Client: The target is a HotDog ACOT-type domain-containing protein from a Lentisphaeria bacterium, possibly just one domain of it: MEETLAFEGLSRITSHLVMTGDLGVSGNLFGGKVMAWMDEAAAIYAMWATGSEKVVTRRFSEILFDKPVRNGELLEFYCGRPKTGRTSITFDIVASVRGMVKCQAECTFVAVNPDGSKKEVDWAKSPLA

The starting binder is a nanobody: QVQLQESGGGLVQAGGSLRLSCAASGRTDSIKLMGWFRQAPGKEREFVAAINWSTGKTKYVDSVKGRFTISRDNSKNTVYLEMNSLKPEDTAVYYCGARVRYAPGVRTPDDYNYWGQGTQVTVSS

Computed backbone of the complex, before any changes:
């Protein structure tokens, strides 16, 4: 409980068990897989927050891969601390194993209509409201 | 990128009260957590209290629970430490720290990225 104070305000969105097929040349989780899973979790969060059926990735901040994730570990993805725009949401994402942060970033997603144009979000109807 | 300025220290008799302030400036939107630490002469800097920047949830070292209150004023980017029922053992330089990256621990000085200059609190018997 005390170890999670800094994570307060974040929600766990997805988890992935690291398996042999996820490993890179080093024998640790492939960094490209981490980035793909981060984008997946972030998109899920953005869809929930905006209420949009479609969102697109606009930006991730610098991502540092300072700590390896090993075969068999459960990697958990947390999102929160949103900043809302007219068609967009910017928020934090954290990837961790048993509370140890492995990766983190700030990211921005844009709500879009079926034709790909930007979709204005009705924040009054959002679960964030 | 974040600057911190403490104020409010001073000399007070045992049983008295003080309120410390820490004003944050610069890239304050990056702050995840703010904390107060203290350092008595010849001792290491020790954890006093922390507050989650977005939720306001707090944590205290056991020796100050019920006597000290950490709080945040969102409009002023300022964190406070209200210190009541002060004891001579509370005498120390009090430091404000800011963390701008996520990490699990809140008690370790190495987890904080920016520090203020410190403010002296002296509690006389």
């Amino acid at each position: 409980m005390e170890e999670t104070l800094a994570f307060e305000g974040l929600s766990r969105i997805t988890s992935h068990l690291v398996m042999t097929g996820d490993l890179g040349v080093s024998g640790n989780l492939f960094g490209g897989k981490v980035m793909a899973w981060m984008d997946e979790a972030a998109a899920i969060y953005a869809m929930w927050a905006t209420g949009s059926e479609k969102v697109v990735t606009r930006r991730f901040s610098e991502i540092l891969f300072d700590k390896p994730v090993r075969n068999g570990e459960l990697l958990e993805f947390y999102c929160g601390r949103p900043k809302t725009g007219r068609t967009s949401i910017t928020f934090d994402i954290v990837a961790s194993v048993r509370g140890m942060v492995k990766c983190q970033a700030e990211c921005t997603f844009v709500a879009v209509n079926p034709d790909g144009s930007k979709k204005e979000v009705d924040w009054a109807k959002s679960p964030l409201a | 990128q974040v600057q911190l300025q403490e104020s409010g220290g001073g000399l007070v008799q045992a049983g008295g009260s003080l309120r410390l302030s820490c004003a944050a400036s610069g890239r304050t939107d990056s702050i995840k957590l703010m904390g107060w630490f203290r350092q008595a002469p010849g001792k290491e800097r020790e954890f006093v209290a922390a507050i989650n920047w977005s939720t306001g949830k707090t944590k205290y070292v056991d020796s100050v629970k019920g006597r000290f209150t950490i709080s945040r004023d969102n409009s002023k980017n300022t964190v406070y430490l209200e210190m009541n029922s002060l004891k001579p053992e509370d005498t120390a330089v009090y430091y404000c720290g800011a963390r701008v990256r996520y990490a699990p621990g809140v008690r370790t000085p190495d987890d904080y990225n920016y520090w203020g200059q410190g403010t002296q609190v002296t509690v006389s018997s």

Where do they meet?

Consultant: The site includes the target's helical Leu5, Ala6 and Phe7, strand residues Asp92, Val94 and Gln104, and loop residues such as Glu8 and Arg81. Numbering is sequential along each chain, not by an antibody scheme. Every structure here is predicted, and every binding verdict is computed from those structures rather than measured.

Client: What does the first trial do, with Leu33Arg in CDR1 and Asn52His in CDR2?

Consultant: Leu33 rests on target Leu5, while Asn52 hydrogen-bonds to target Arg81 and the backbone of Leu5 and Glu8. Predicted affinity is much lower, with no reliable pose. Charge beside a leucine could be costly, as could a ring replacing a compact amide.

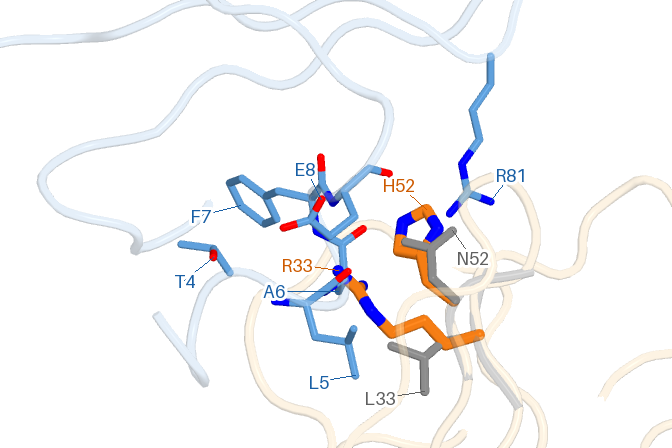
Leu33Arg and Asn52His overlaid on the earlier pose near target Leu5, Glu8 and Arg81, with old side chains gray, new ones orange and target residues blue. Here and below, any dashes link polar atoms that lie close in one sampled model; the discussion ignores those that don't recur across predictions.

Client: And Lys32Asn with Asn52Asp?

Consultant: Besides altering Asn52, this replaces a CDR1 lysine that salt-bridges to target Asp92 and contacts Arg81. The variant is expected to be a far weaker binder, and its placement is uncertain. Asparagine cannot form that bridge, and aspartate cannot donate hydrogen bonds as an amide does, so either may be responsible.

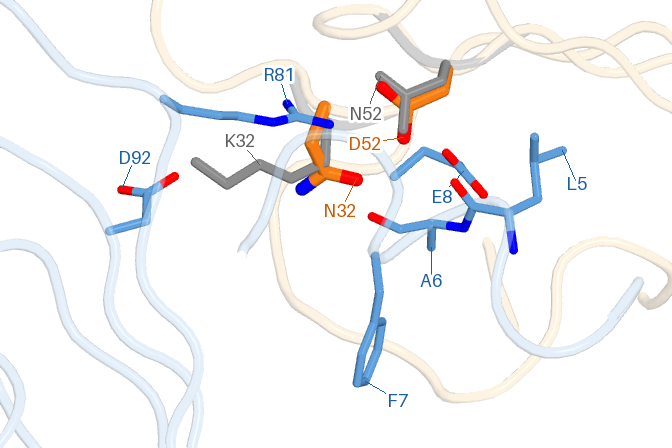
Lys32Asn and Asn52Asp overlaid on the earlier pose near target Glu8, Arg81 and Asp92.

Client: How about Asn52Tyr and Pro104Tyr?

Consultant: Asn52 has its backbone hydrogen bonds, whereas Pro104 in CDR3 only grazes the target around Glu3, Gly99 and Val101. The pair is predicted to bind much worse, without a dependable pose. Every replacement of Asn52 has fared badly, suggesting its small amide matters, though each came with another swap.

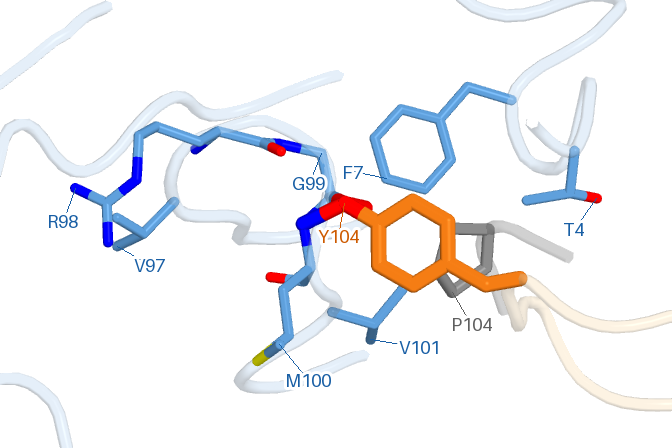
Pro104Tyr near target Phe7, Gly99 and Val101.

Client: What happens with Ser54Met and Tyr102Met?

Consultant: Ser54 in CDR2 hydrogen-bonds to target Arg81. Tyr102 in CDR3 lies against target Phe7, Leu10 and Val94, and hydrogen-bonds to Arg81, Asp92 and, through backbone, Gln104. Predicted affinity is far lower, and no convincing complex emerges. Methionine offers neither a hydroxyl nor a flat ring, which may explain it.

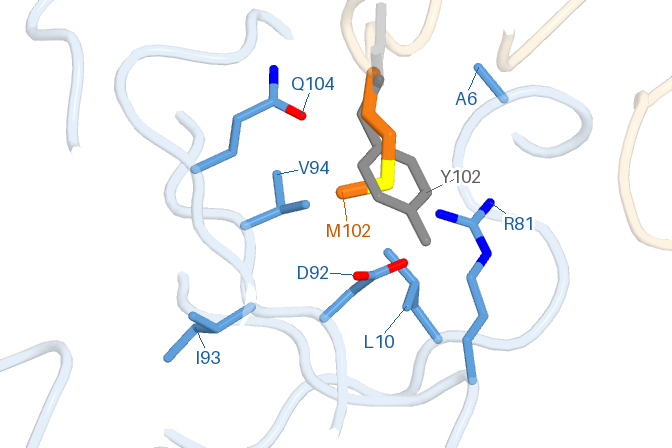
Tyr102Met among target Leu10, Asp92, Val94 and Gln104.

Client: What about Thr58Ala with Pro104Ser?

Consultant: Thr58 in CDR2 just brushes target Leu5, and Pro104 is similarly peripheral. This design is expected to be a stronger binder and becomes the current lead, carrying both swaps. Ala58 stays marginal, while Ser104 hydrogen-bonds to the backbone of target Gly99 and meets Met100. That may help, although binder residues Lys32, Asn52 and Ser54 lose their hydrogen bonds to target Arg81.

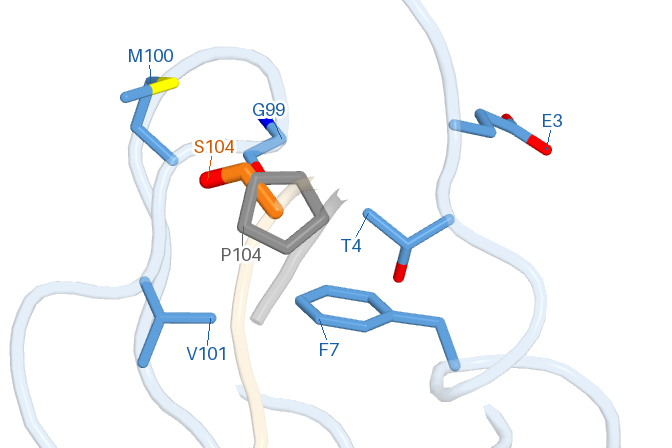
Pro104Ser beside target Gly99, Met100 and Val101.

Client: From there, Thr55His and Val106Ile?

Consultant: Thr55 in CDR2 leans on target Glu8, and Val106 in CDR3 on target Leu5. Predicted affinity is lower than the current lead's. Both new residues keep those partners, with His55 also reaching target Gly9 and Ile106 target Glu3, while the binder's Tyr102 gains contact with target Phe7. The added contacts do not explain the decline.

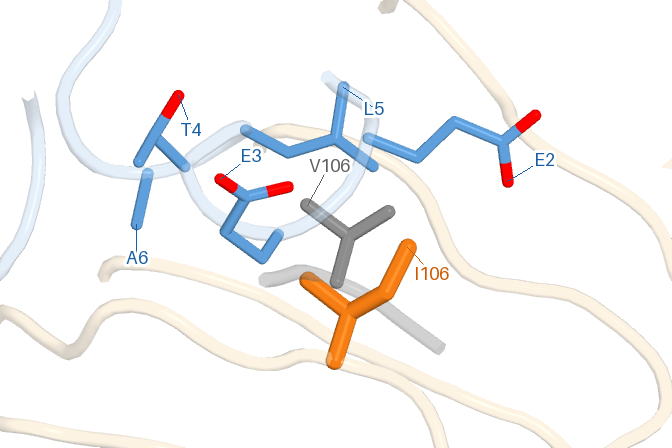
Val106Ile beside target Glu3 and Leu5.

Client: And Met34Ile with Ala103Lys?

Consultant: Met34 in CDR1 has no lasting target contact, and Ala103 in CDR3 skims target Thr4, Ala6, Phe7 and Val101. The variant is predicted to bind better, so both swaps enter the current lead. Ile34 remains off the interface, Lys103 hardly reaches the target, and the binder's Ser104 loses its hydrogen bond. An effect on loop shape is conceivable, but the contacts give no reason.

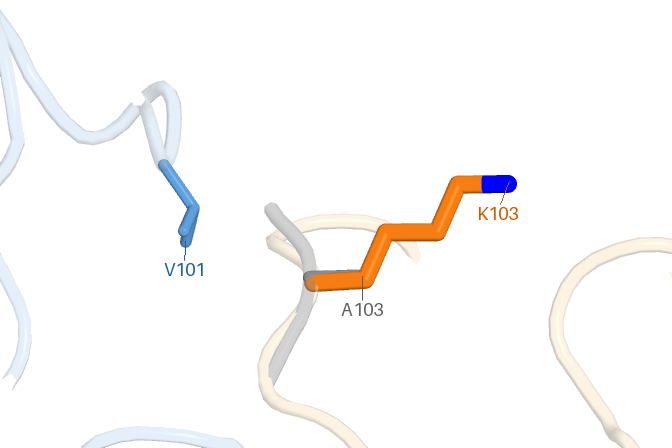
Ala103Lys near target Val101.

Client: How do Lys59Tyr and Gly105Trp fare?

Consultant: Lys59, beside CDR2, lies against target Leu5, while Gly105 in CDR3 has no consistent partner. A much weaker binder is expected, with no trustworthy pose. Tyrosine might crowd target Leu5, or tryptophan might be too large for its place in the loop.

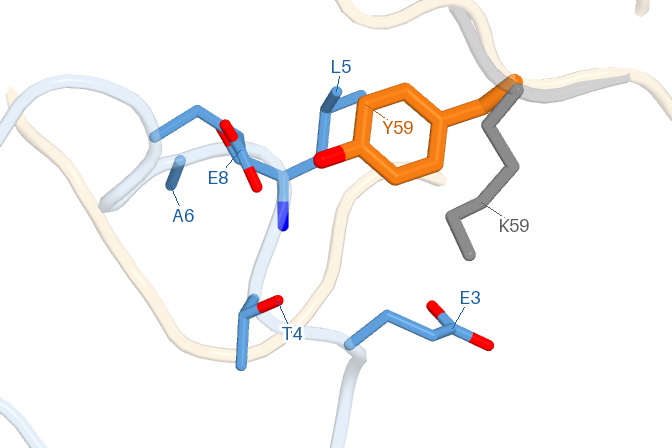
Lys59Tyr overlaid on the earlier pose near target Leu5 and Glu8.

Client: What of Thr55Tyr and Tyr102Ser?

Consultant: Thr55 touches target Glu8. In the current lead, Tyr102 nestles among target Ala6, Leu10 and Val94, hydrogen-bonding to Asp92 and Gln104. Predicted affinity is much lower, and the binder finds no settled position. Serine keeps a hydroxyl but probably cannot span that space; bulk at binder position 55 may also hurt.

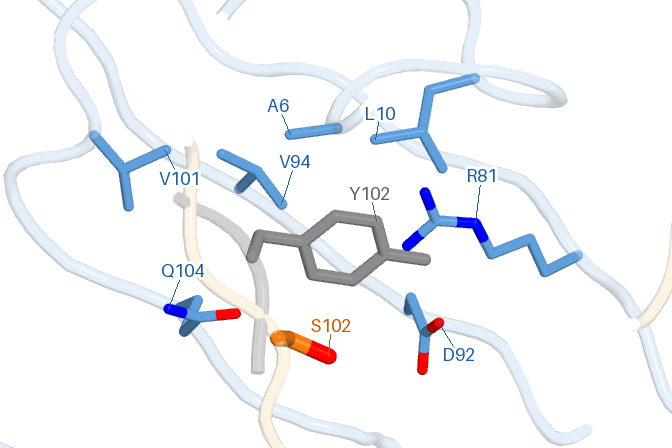
Tyr102Ser among target Leu10, Asp92 and Val94.

Client: Suppose the swaps are Leu33Phe and Tyr102Arg?

Consultant: Leu33 now covers target Leu5 and Ala6, and Tyr102 bridges the nonpolar patch and target Asp92. This pair is predicted to bind far worse, with its pose unresolved. Arginine could in principle pair with target Asp92, but would bring charge near target Arg81 and nonpolar side chains. Phenylalanine may also overfill the leucine's space.

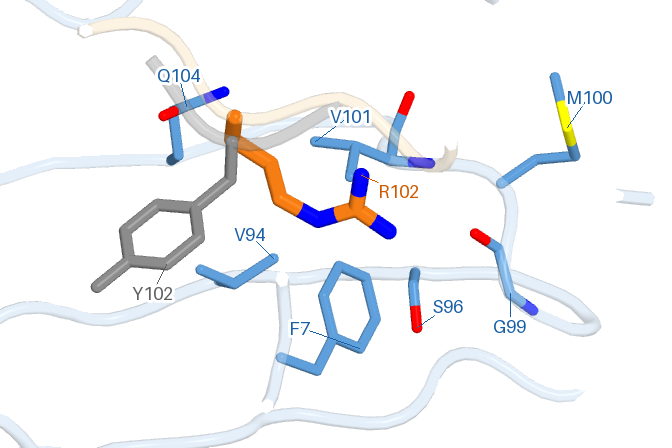
Tyr102Arg overlaid on the earlier pose near target Phe7, Val94 and Gln104.

Client: And Ser104Leu with Arg107Tyr?

Consultant: Ser104 lightly touches the target around Glu3 and Gly99, and Arg107 in CDR3 rests on target Glu2. Predicted affinity is about the same, so the current lead stays. Leu104 settles against target Glu3 and Gly99, while Tyr107 scarcely meets Glu2. This edge seems tolerant, unless a gain and a loss cancel.

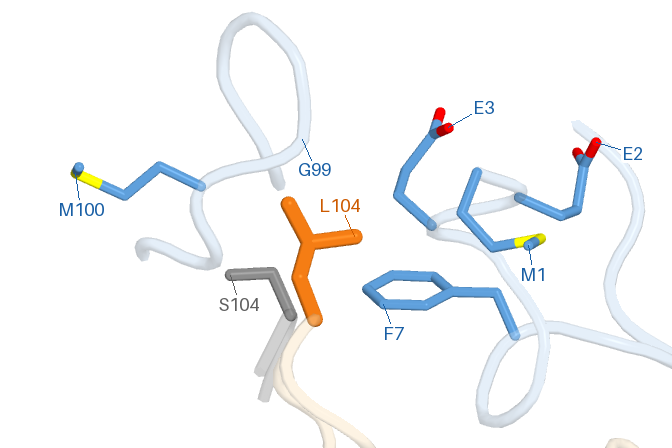
Ser104Leu beside target Glu3 and Gly99.

Client: What about Ser104Asn and Gly105Lys?

Consultant: Ser104 has only those light contacts, and Gly105 nothing steady. The variant is predicted to bind about equally well and is not kept. Asn104 hydrogen-bonds to the backbone of target Gly99 and Val101 and touches Met100, while Lys105 finds no partner. Perhaps such bonds merely replace ones to water.

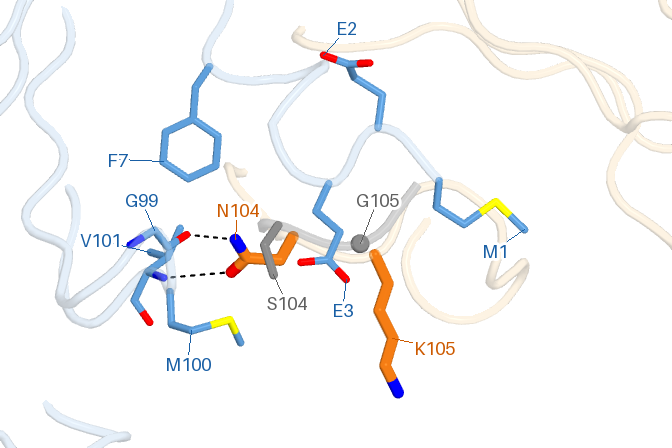
Ser104Asn and Gly105Lys near target Gly99, Met100 and Val101.

Client: How does Tyr102Asn with Arg107Asp turn out?

Consultant: Tyr102 spans target Ala6, Leu10, Asp92, Val94 and Gln104, and Arg107 contacts target Glu2. It is expected to be a much weaker binder. Asn102 hydrogen-bonds to target Arg81 and Gln104 and touches Val94, but gives up Ala6, Leu10 and Asp92. Asp107 has no stable contact, and in CDR1, Asp29 and Ile31 let go of target Lys83 and Arg81. New hydrogen bonds apparently cannot replace the ring, though acid near target Glu2 could contribute.

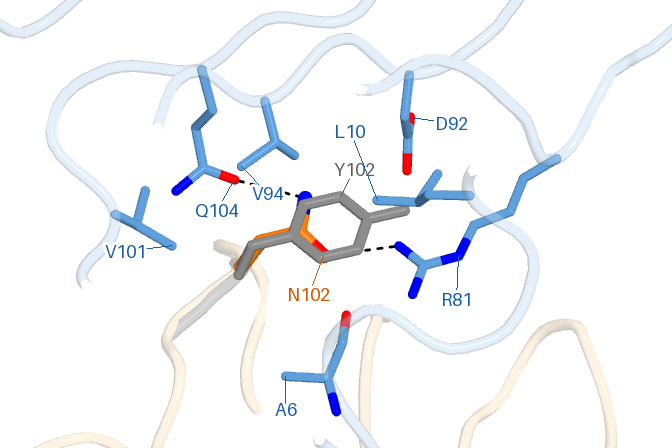
Tyr102Asn among target Arg81, Val94 and Gln104.

Client: And Thr55Gln with Arg101Asn?

Consultant: Thr55 sits on target Glu8, and Arg101 in CDR3 lies along target Gln104. Predicted affinity is far lower, with no credible pose. Asparagine lacks arginine's reach and charge. Alternatively, binder position 55 may be cramped, since histidine, tyrosine and glutamine there all accompany predicted losses.

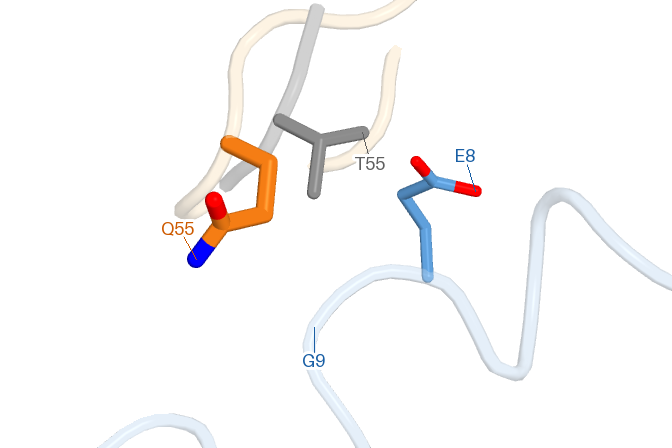
Thr55Gln beside target Glu8 and Gly9.

Client: What do Lys32Leu and Tyr102Ile do?

Consultant: Both old residues engage target Asp92: Lys32 by a salt bridge, despite the like charge of target Arg81 nearby, and Tyr102 by a hydrogen bond. The design is predicted to bind much worse and cannot be placed reliably. Neither nonpolar replacement can satisfy that carboxylate, a plausible cause.

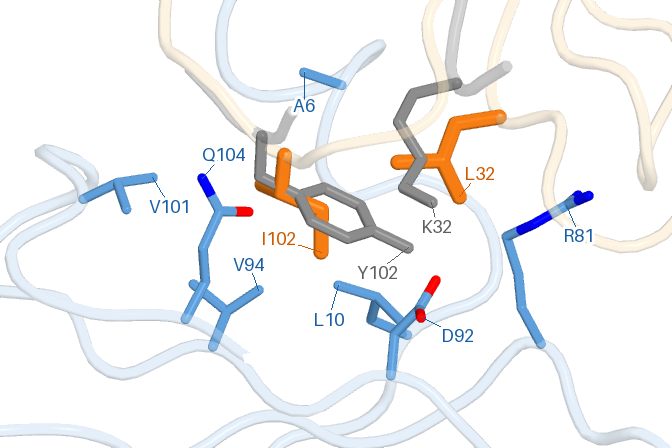
Lys32Leu and Tyr102Ile near target Arg81, Asp92 and Val94.

Client: What if Lys103Ala and Ser104Pro restore the starting residues?

Consultant: Lys103 only brushes target Ala6 and Val101, and Ser104 the region around target Gly99. Predicted affinity is essentially unchanged, and the current lead stands. Ala103 and Pro104 touch just as lightly. The earlier gains may therefore owe something to the binder's Ala58 and Ile34, though neither is tested alone.

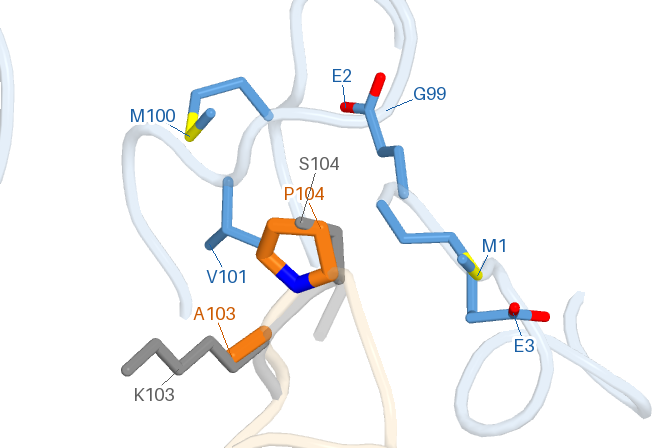
Lys103Ala and Ser104Pro near target Glu3, Gly99 and Val101.

Client: And Thr55Ser with Ser104Pro?

Consultant: Thr55 presses on target Glu8, while Ser104 remains at the fringe. A comparable binder is expected, so neither swap is kept. Ser55 only grazes target Glu8, Pro104 meets target Phe7, and the binder's Asn52 loses its bond to the target's Glu8 backbone. This fits the idea that binder position 55 accepts small residues more readily than large ones.

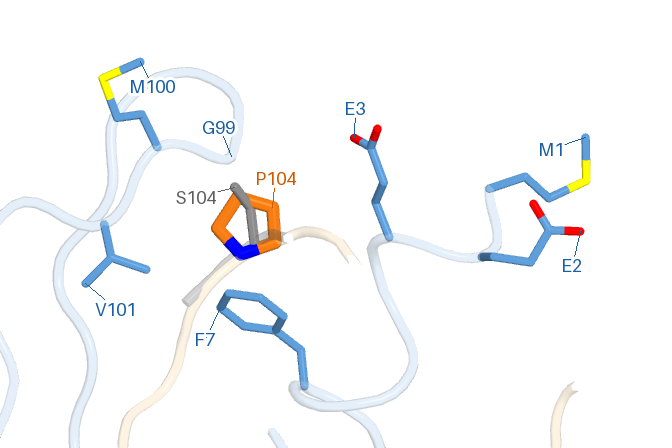
Ser104Pro near target Phe7, Gly99 and Val101.

Client: How about Arg99Gln and Gly105Thr?

Consultant: In CDR3, Arg99 just reaches target Ala6, and Gly105 has no regular contact. Predicted affinity is higher, and both swaps join the current lead. Neither new residue holds the target steadily, yet the binder's Ser104 now hydrogen-bonds to the backbone of target Gly99 and Val101 and touches Met100. A better-positioned loop is a possible cause, since similar bonds from Asn104 brought no predicted gain.

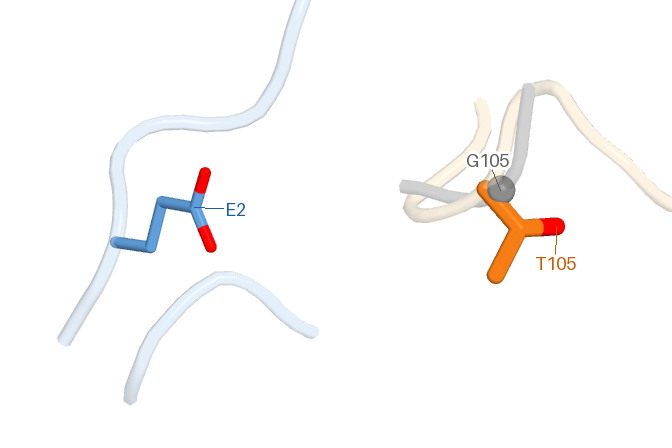
Gly105Thr with target Glu2.

Client: Which design comes out best overall?

Consultant: The one carrying Met34Ile, Thr58Ala, Arg99Gln, Ala103Lys, Pro104Ser and Gly105Thr. It is predicted to bind far better than the start, with a confidently modelled interface.

Its sequence is: QVQLQESGGGLVQAGGSLRLSCAASGRTDSIKLIGWFRQAPGKEREFVAAINWSTGKAKYVDSVKGRFTISRDNSKNTVYLEMNSLKPEDTAVYYCGAQVRYKSTVRTPDDYNYWGQGTQVTVSS

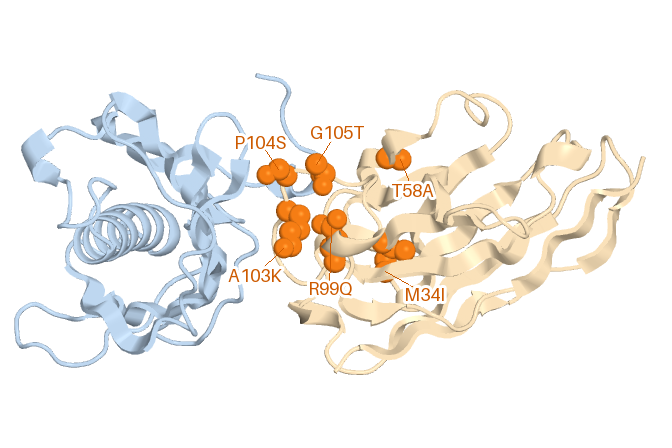
The whole final complex, with the target pale blue, the binder pale orange and side chains that differ from the start as orange spheres.

Client: So what does this target want from a binder?

Consultant: The predictions favor tyrosine at binder position 102, with its ring against the patch around target Leu10 and Val94 and its hydroxyl available to Asp92. They favor Lys32, Asp29 and Arg101 pairing with target Asp92, Lys83 and Asp66, respectively, and Lys57 with target Glu8. Around target Leu5, they favor the binder's modestly sized Leu33 and Val106, the long Lys59, and Asn52 bonding to backbone, with a small residue at position 55.

The predicted gains come from peripheral swaps that leave those residues in place, and binder position 104 accepts varied side chains. Since all swaps are paired, individual preferences remain inferences. On that evidence, avoid replacing the binder's Tyr102 or Asn52, removing the charge at 32, or adding bulk at 33 and 55.